Target, a DUF6916 domain-containing protein from a Burkholderiales bacterium: MELDHIRAEDFEAHLGKGLELRAATTALELELVALHRLPAHGMRAQPPFSLTLRGGRDVVLGQGMVVLAHPALGPLEVFLVPIGPDARGMRYEITFN

Starting binder, a nanobody: QVQLVESGGGLVQAGDSLTLSCAASGRTSSIYSMGWFRQHPGKEREFVASIRWSGGSTYYADSVKGRFTISRDDVKNMVYLQMNSLKPEDTAVYYCAAYVSPRDGDGILLPLYWGQGTQVTVSS

In silico complex, binder last:
Amino acid sequence: MELDHIRAEDFEAHLGKGLELRAATTALELELVALHRLPAHGMRAQPPFSLTLRGGRDVVLGQGMVVLAHPALGPLEVFLVPIGPDARGMRYEITFN
Amino acid sequence: QVQLVESGGGLVQAGDSLTLSCAASGRTSSIYSMGWFRQHPGKEREFVASIRWSGGSTYYADSVKGRFTISRDDVKNMVYLQMNSLKPEDTAVYYCAAYVSPRDGDGILLPLYWGQGTQVTVSS
Repeated sequence: MELDHIRAEDFEAHLGKGLELRAATTALELELVALHRLPAHGMRAQPPFSLTLRGGRDVVLGQGMVVLAHPALGPLEVFLVPIGPDARGMRYEITFN
Repeated sequence: QVQLVESGGGLVQAGDSLTLSCAASGRTSSIYSMGWFRQHPGKEREFVASIRWSGGSTYYADSVKGRFTISRDDVKNMVYLQMNSLKPEDTAVYYCAAYVSPRDGDGILLPLYWGQGTQVTVSS
């Protein structure tokens, strides 16, 4: 499946649940904590959106390409950005734009 | 690669203010974010506040929001925690912490560095 056909709705059932992300030989389970629909720009087959995920404080992925193991859609190669720690750990953003 | 030294802790009365300082040295140009954690007796370290080095976004634990302010001084490579309206529940060892970009930029893991901690004691 091409990334620009992935919908925000494909992630709604995973809010509050863990998703596995893989970078090189490291795999981490991150909680999907928010889903944000973004303004349409007409360049993408489905409306753009972003995900906010949360992981632990001590083992943190740096910025880069990772594989998100979507339970229904399979592996998705996405760009992960750590956006700063808060009270519950490190937060990350993935944008489908 | 980054060294962090805290200062400014001490004994104060409830309602008082304190400012904690954290001096960073070493690979300070690679700092991704800095912040403060605290450790109550017998407990694990808990998040207090952080500031992202790029853009200056700040984040706070709910228990300190509105009372504590994190700020930075880029010239001195300093991060400050202004603590107002202190409560006995704020008594803890406060640790400065920094997430630093990897030297090679491989992006696999983002190392976390800690200072040695500074004691804050708030008496009722």

The site spans the target's strand residues V81–D86, M90 and R91, the R57–Q63 loop, and nearby A23–T26. Numbering is sequential along each chain, not by an antibody scheme. All structures and binding changes here are computed, not measured. Each step makes replacements in the baseline, the best binder so far.

## Step 1

How does Y59Q in CDR2, with I108A in CDR3, compare with the starting binder?

Result: It is predicted to perform far better and becomes the baseline. I108 only grazes the target, whereas A108 forms a backbone hydrogen bond with target G62. Q59 still touches target R91 but loses tyrosine's hydrogen bonds to R91 and the I83 backbone. Closer backbone pairing may help, though neither replacement is isolated.

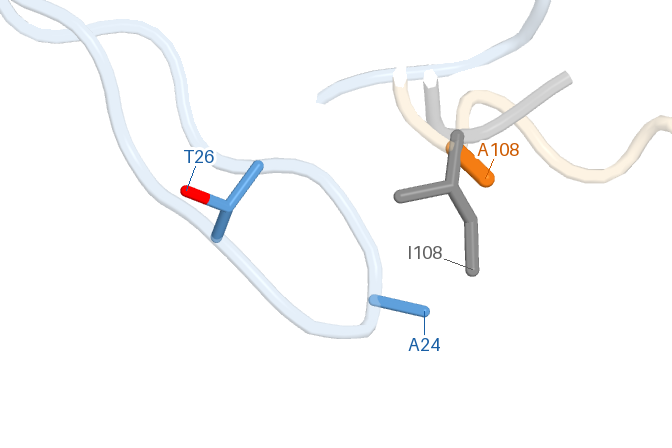
I108A near target A24 and T26, with the old side chain gray, the new one orange and target residues blue. In every panel, a dashed line is a polar contact in that particular model; a bond that most other predictions lack is treated as absent in the text.

## Step 2

Is Q59Y, with P111V in CDR3, a downgrade?

Result: No, it is a predicted upgrade, and both replacements carry forward. The restored tyrosine lies against target I83 and G84 instead of R91. Position 111 makes no lasting target contact either way, so any contribution is probably through loop shape.

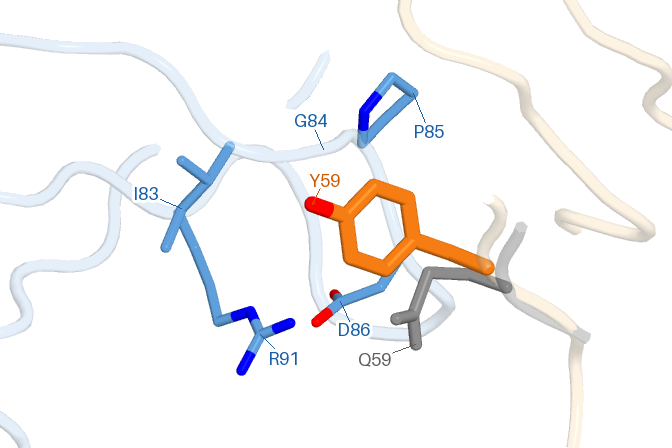
Q59Y beside target I83, G84 and R91.

## Step 3

Would you expect Y99L in CDR3 to help the binder engage?

Result: No, it should greatly hinder engagement. Y99 hydrogen-bonds to the target's R57 backbone and rests against V60, P85 and M90. Leucine lacks the hydroxyl and the ring's reach, which may explain why no reliable bound arrangement emerges.

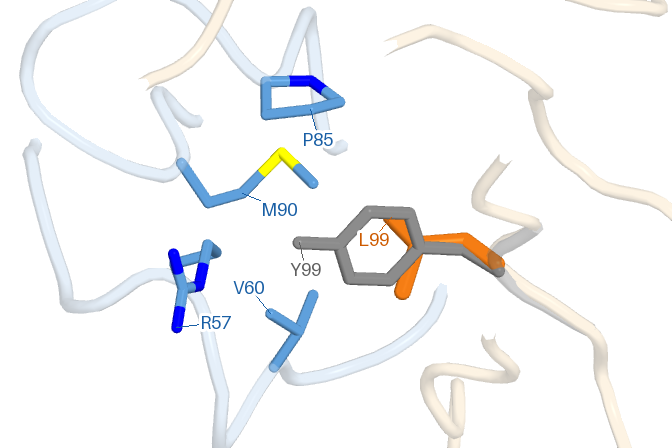
Y99L overlaid on the earlier pose, with target R57, V60, P85 and M90.

## Step 4

Does S50T in CDR2, with L109H in CDR3, make the association less stable?

Result: Yes, modelled stability falls sharply. T50 loses serine's packing and backbone hydrogen bond at target P85. H109 gains a hydrogen bond to target T26 but gives up leucine's contact with L61. Binder D106 also bonds to target T25 and T26, yet these polar gains apparently cannot offset the losses.

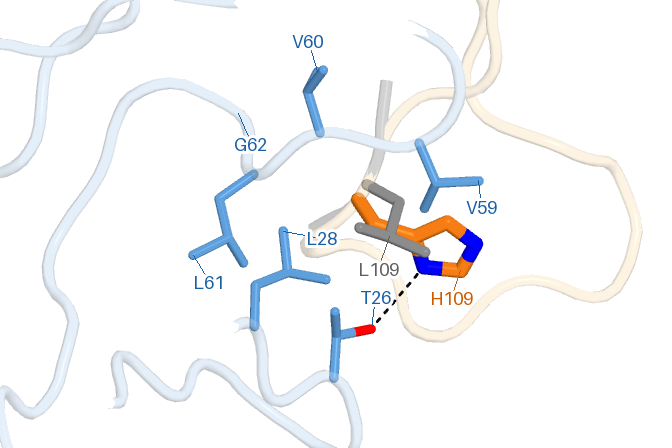
L109H among target T26, V59 and L61.

## Step 5

How does Y59Q, with L110V in CDR3, compare with the baseline?

Result: It probably falls far short. Q59 loses tyrosine's hold on target I83 and G84. The shorter V110 keeps the backbone hydrogen bond and packing with target V60 but no longer reaches G62. Either loss could matter.

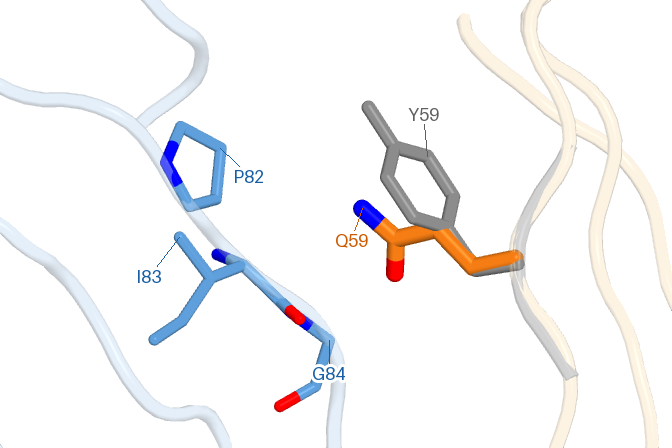
Y59Q near target P82, I83 and G84, with the old binder overlaid on the new pose.

## Step 6

Should L109A with L110M be considered a downgrade?

Result: No, it is predicted to be a lateral move, and the baseline stays. Alanine gives up leucine's packing on target T26, V59 and L61. M110 keeps the backbone bond to target V60 and reaches L61, G62 and P82, so its long, flexible side chain may compensate.

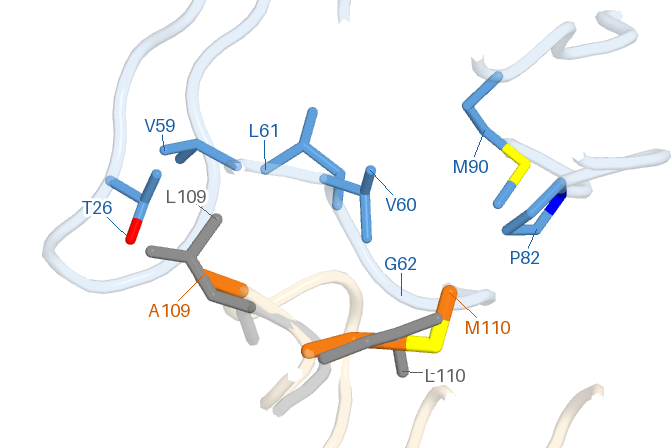
L110M and L109A among target T26, V59–G62 and P82.

## Step 7

Would you expect R52L in CDR2, with A108N, to help engagement?

Result: No, it should hinder it severely. L52 cannot make arginine's hydrogen bond to target Q63 and only brushes P82. N108 keeps the backbone bond to target G62 and adds contact with A23, while binder Y59 leaves target G84. The cost cannot be assigned to either replacement alone.

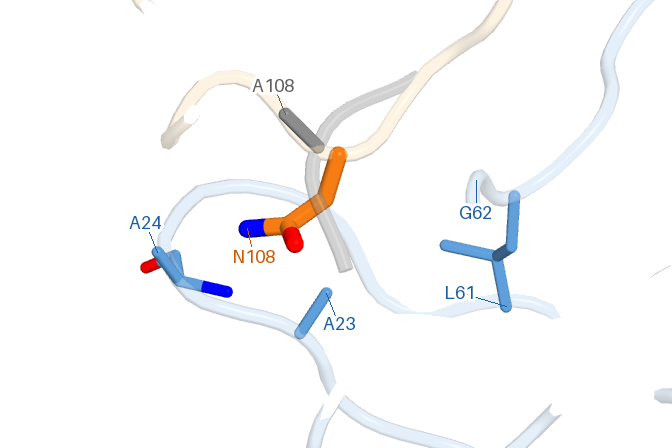
A108N beside target A23, A24, L61 and G62.

## Step 8

Do Y99A and L110N together destabilize the association?

Result: Yes, it is expected to be much less stable, and no dependable docking is found. The pair removes an aromatic ring and a hydrophobic side chain that both press on target V60, plausibly leaving that nonpolar surface poorly covered.

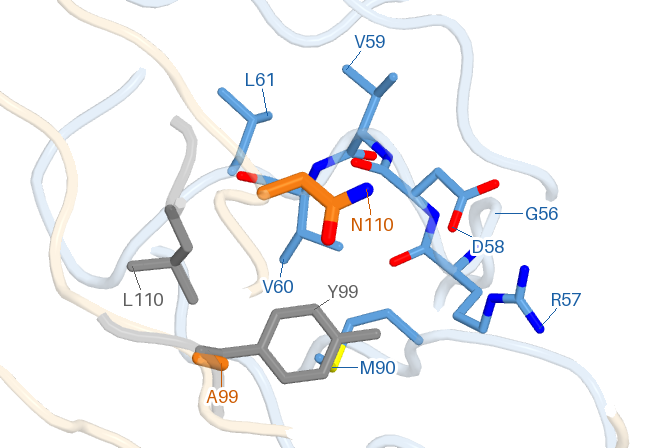
L110N and Y99A overlaid on the earlier pose, with target R57, V60 and M90.

## Step 9

How does Y99S measure up to the baseline?

Result: It probably performs far worse, with its placement on the target uncertain. Serine retains a hydroxyl, but is likely too short to reach the target's R57 backbone or cover V60 and M90.

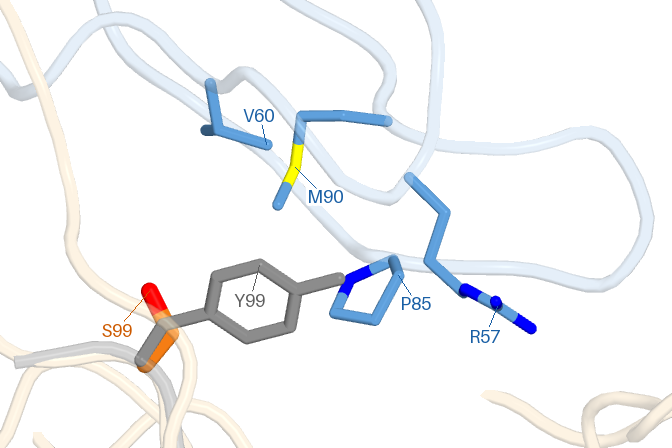
Y99S overlaid on the earlier pose, with target R57, V60, P85 and M90.

## Step 10

Is S33G in CDR1, with G107L in CDR3, a downgrade?

Result: Yes, a large predicted downgrade. S33 skims target G84 and P85, and G107 skims the L61–G64 stretch; neither new residue makes a lasting contact. Binder Y59 shifts from target I83 and G84 to R91. Altered backbone flexibility could be responsible, but the contacts do not settle it.

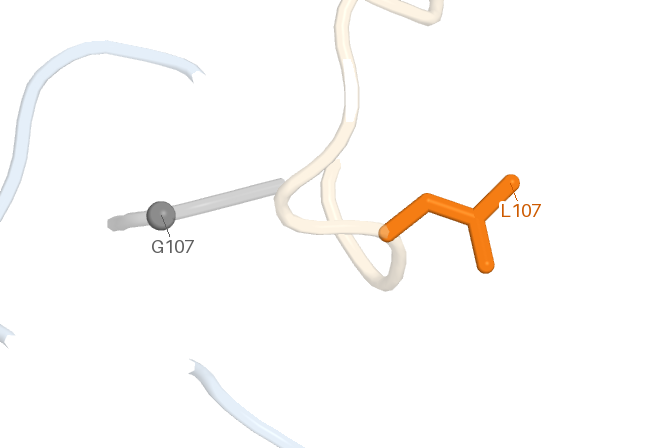
G107L with the old binder overlaid on the new pose, and no target residue close enough to draw.

## Step 11

Would you expect S33L to improve engagement?

Result: Yes, it should help, and it joins the baseline. Leucine turns a glancing touch into packing against target P85, whose nonpolar ring suits a hydrophobic partner. Binder F37 also gains contact with that proline, although binder S50 loses its hydrogen bond there.

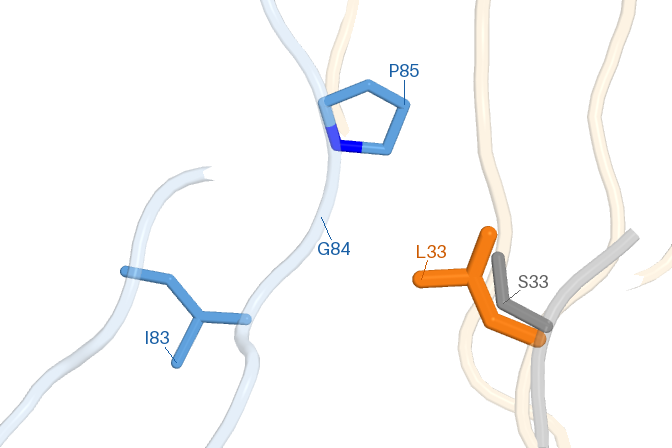
S33L beside target I83, G84 and P85.

## Step 12

Does A108I make the association less stable?

Result: No, modelled stability is about the same, so alanine stays. Isoleucine keeps the backbone bond to target G62 and adds packing on A23 and T26. That bond evidently does not require alanine, which cautions against crediting small size alone for step 1.

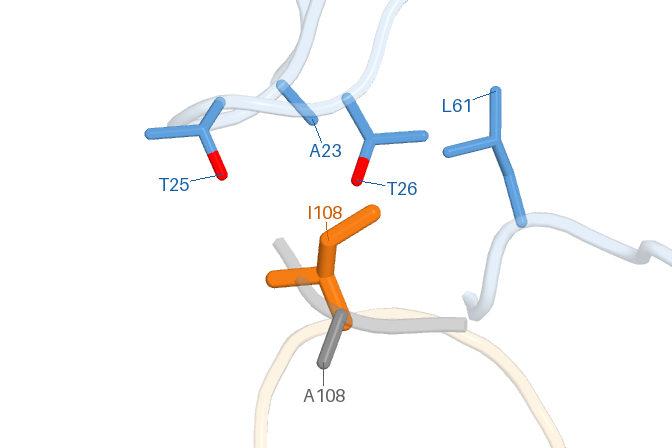
A108I near target A23, T25, T26 and L61.

## Step 13

How does Y32F in CDR1, with Y59E, compare with the baseline?

Result: It probably underperforms. F32 still rests on target P82 but, lacking a hydroxyl, loses hydrogen bonds to Q63 and the P82 backbone. E59 gives up contact with target D86 and forms a salt bridge with R91, which does not rescue the pair.

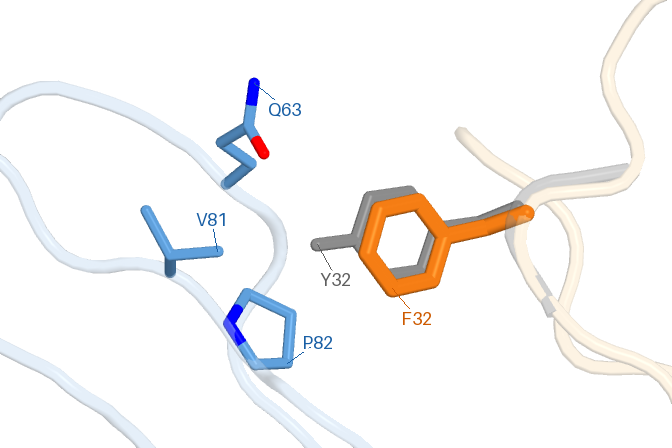
Y32F beside target Q63, V81 and P82.

## Step 14

Should Y99Q with L109D count as a downgrade?

Result: Yes, a steep one in the prediction, with no trustworthy bound pose. Glutamine removes the ring lying on target V60 and M90, while aspartate puts a charge where leucine meets V59 and L61. Both seem poorly suited to these nonpolar surfaces.

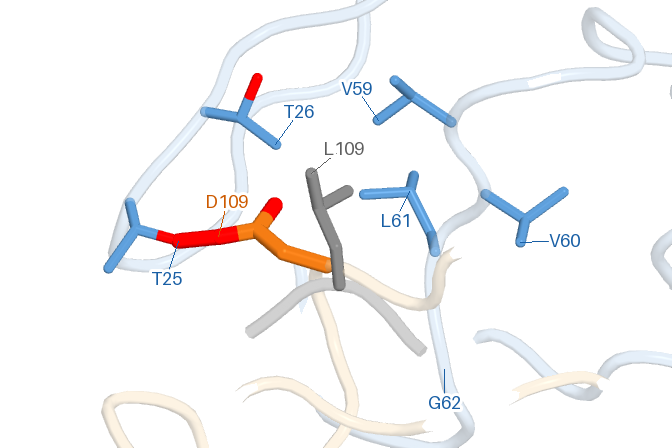
L109D near target T26, V59 and L61.

## Step 15

Would you expect R52N to help the binder engage?

Result: No, predicted engagement is essentially unaffected, and arginine stays. In this baseline R52 leans on target I83, while asparagine only grazes P82–G84. Neither that contact nor the positive charge appears essential.

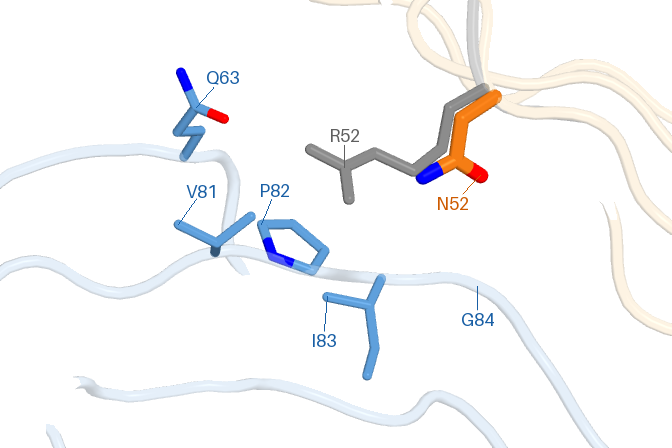
R52N beside target P82, I83 and G84.

## Step 16

Does Y59N destabilize the association?

Result: No, computed stability barely changes, and tyrosine stays. Asparagine trades packing on target D86 and R91 for a hydrogen bond to the P85 backbone, apparently an even exchange.

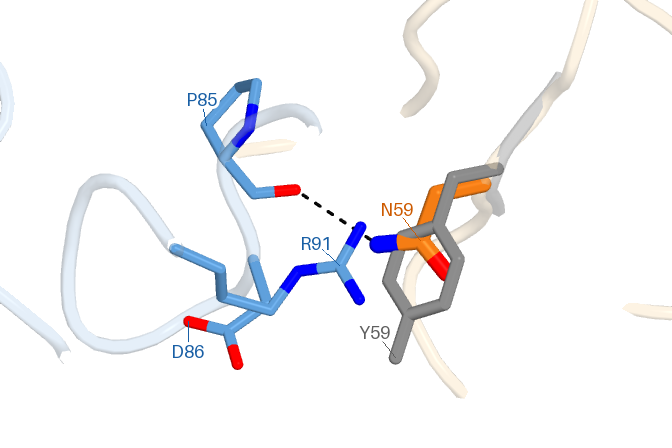
Y59N near target P85, D86 and R91.

## Step 17

How does Y32A fare against the baseline?

Result: It probably performs worse. Alanine loses all of tyrosine's packing and hydrogen bonding with target Q63 and P82. Binder L33 moves from target P85 to P82, G84 and M90, seemingly without making up the loss.

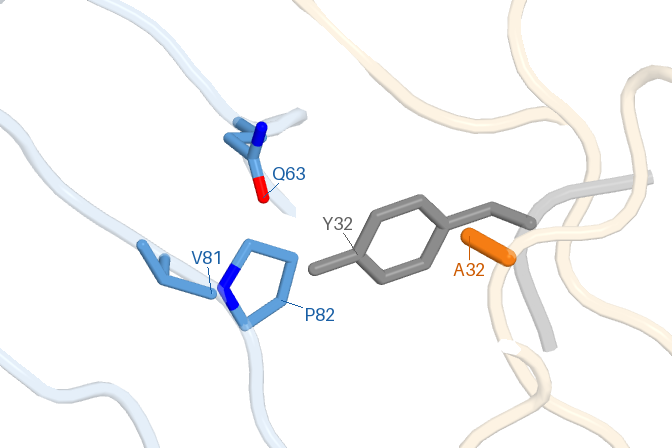
Y32A beside target Q63, V81 and P82.

## Step 18

Is L110A a downgrade?

Result: Yes, the predicted drop is large. Alanine keeps the backbone bond and contact with target V60 but loses G62, as valine does in step 5. Binder Y32 also loses its hydrogen bonds to target Q63 and P82, suggesting that bulk at 110 supports the neighbouring interface.

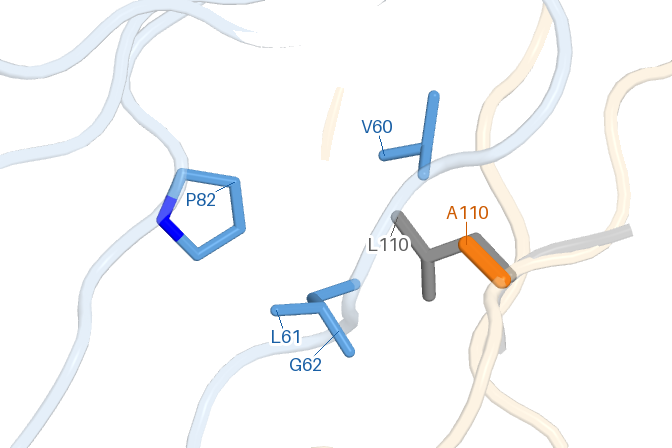
L110A among target V60, L61, G62 and P82.

## What the target wants

The best design is the baseline from step 11. It carries S33L, I108A and P111V and is predicted to bind far better than the start.

Its sequence: QVQLVESGGGLVQAGDSLTLSCAASGRTSSIYLMGWFRQHPGKEREFVASIRWSGGSTYYADSVKGRFTISRDDVKNMVYLQMNSLKPEDTAVYYCAAYVSPRDGDGALLVLYWGQGTQVTVSS

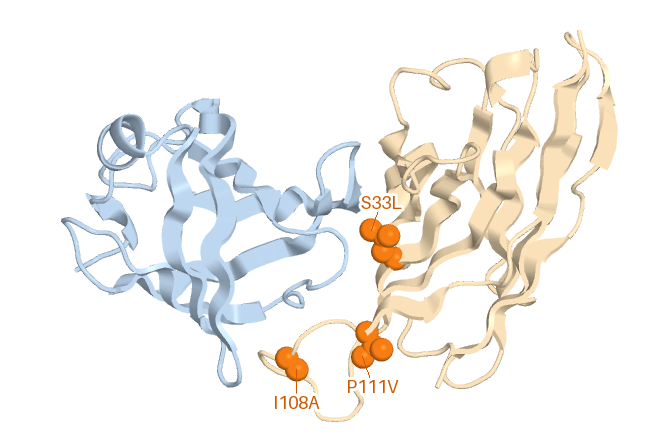
The final complex, with the target pale blue, the binder pale orange and side chains that differ from the start as orange spheres.

The predictions favor a CDR3 that pairs its backbone with target V60 and G62, through binder positions 110 and 108. Position 110 appears to need a long hydrophobic side chain: leucine, or methionine when paired with A109. Tyrosine at 99, which covers target V60 and M90 while bonding to the R57 backbone, looks hardest to replace.

Along the target's strand, they favor binder Y32 against P82 and neighbouring Q63, and leucine at binder 33 against P85, alongside framework F37 and F47. There is more latitude at binder 52 and 59, which each accept asparagine, and at 108, which accepts alanine or isoleucine.

The predictions argue against replacing Y99, shrinking L110 or removing Y32's side chain. Polar residues at 109 also fare poorly, though they appear only in paired replacements. An added hydrogen bond or salt bridge does not guarantee a predicted gain when existing contacts are lost.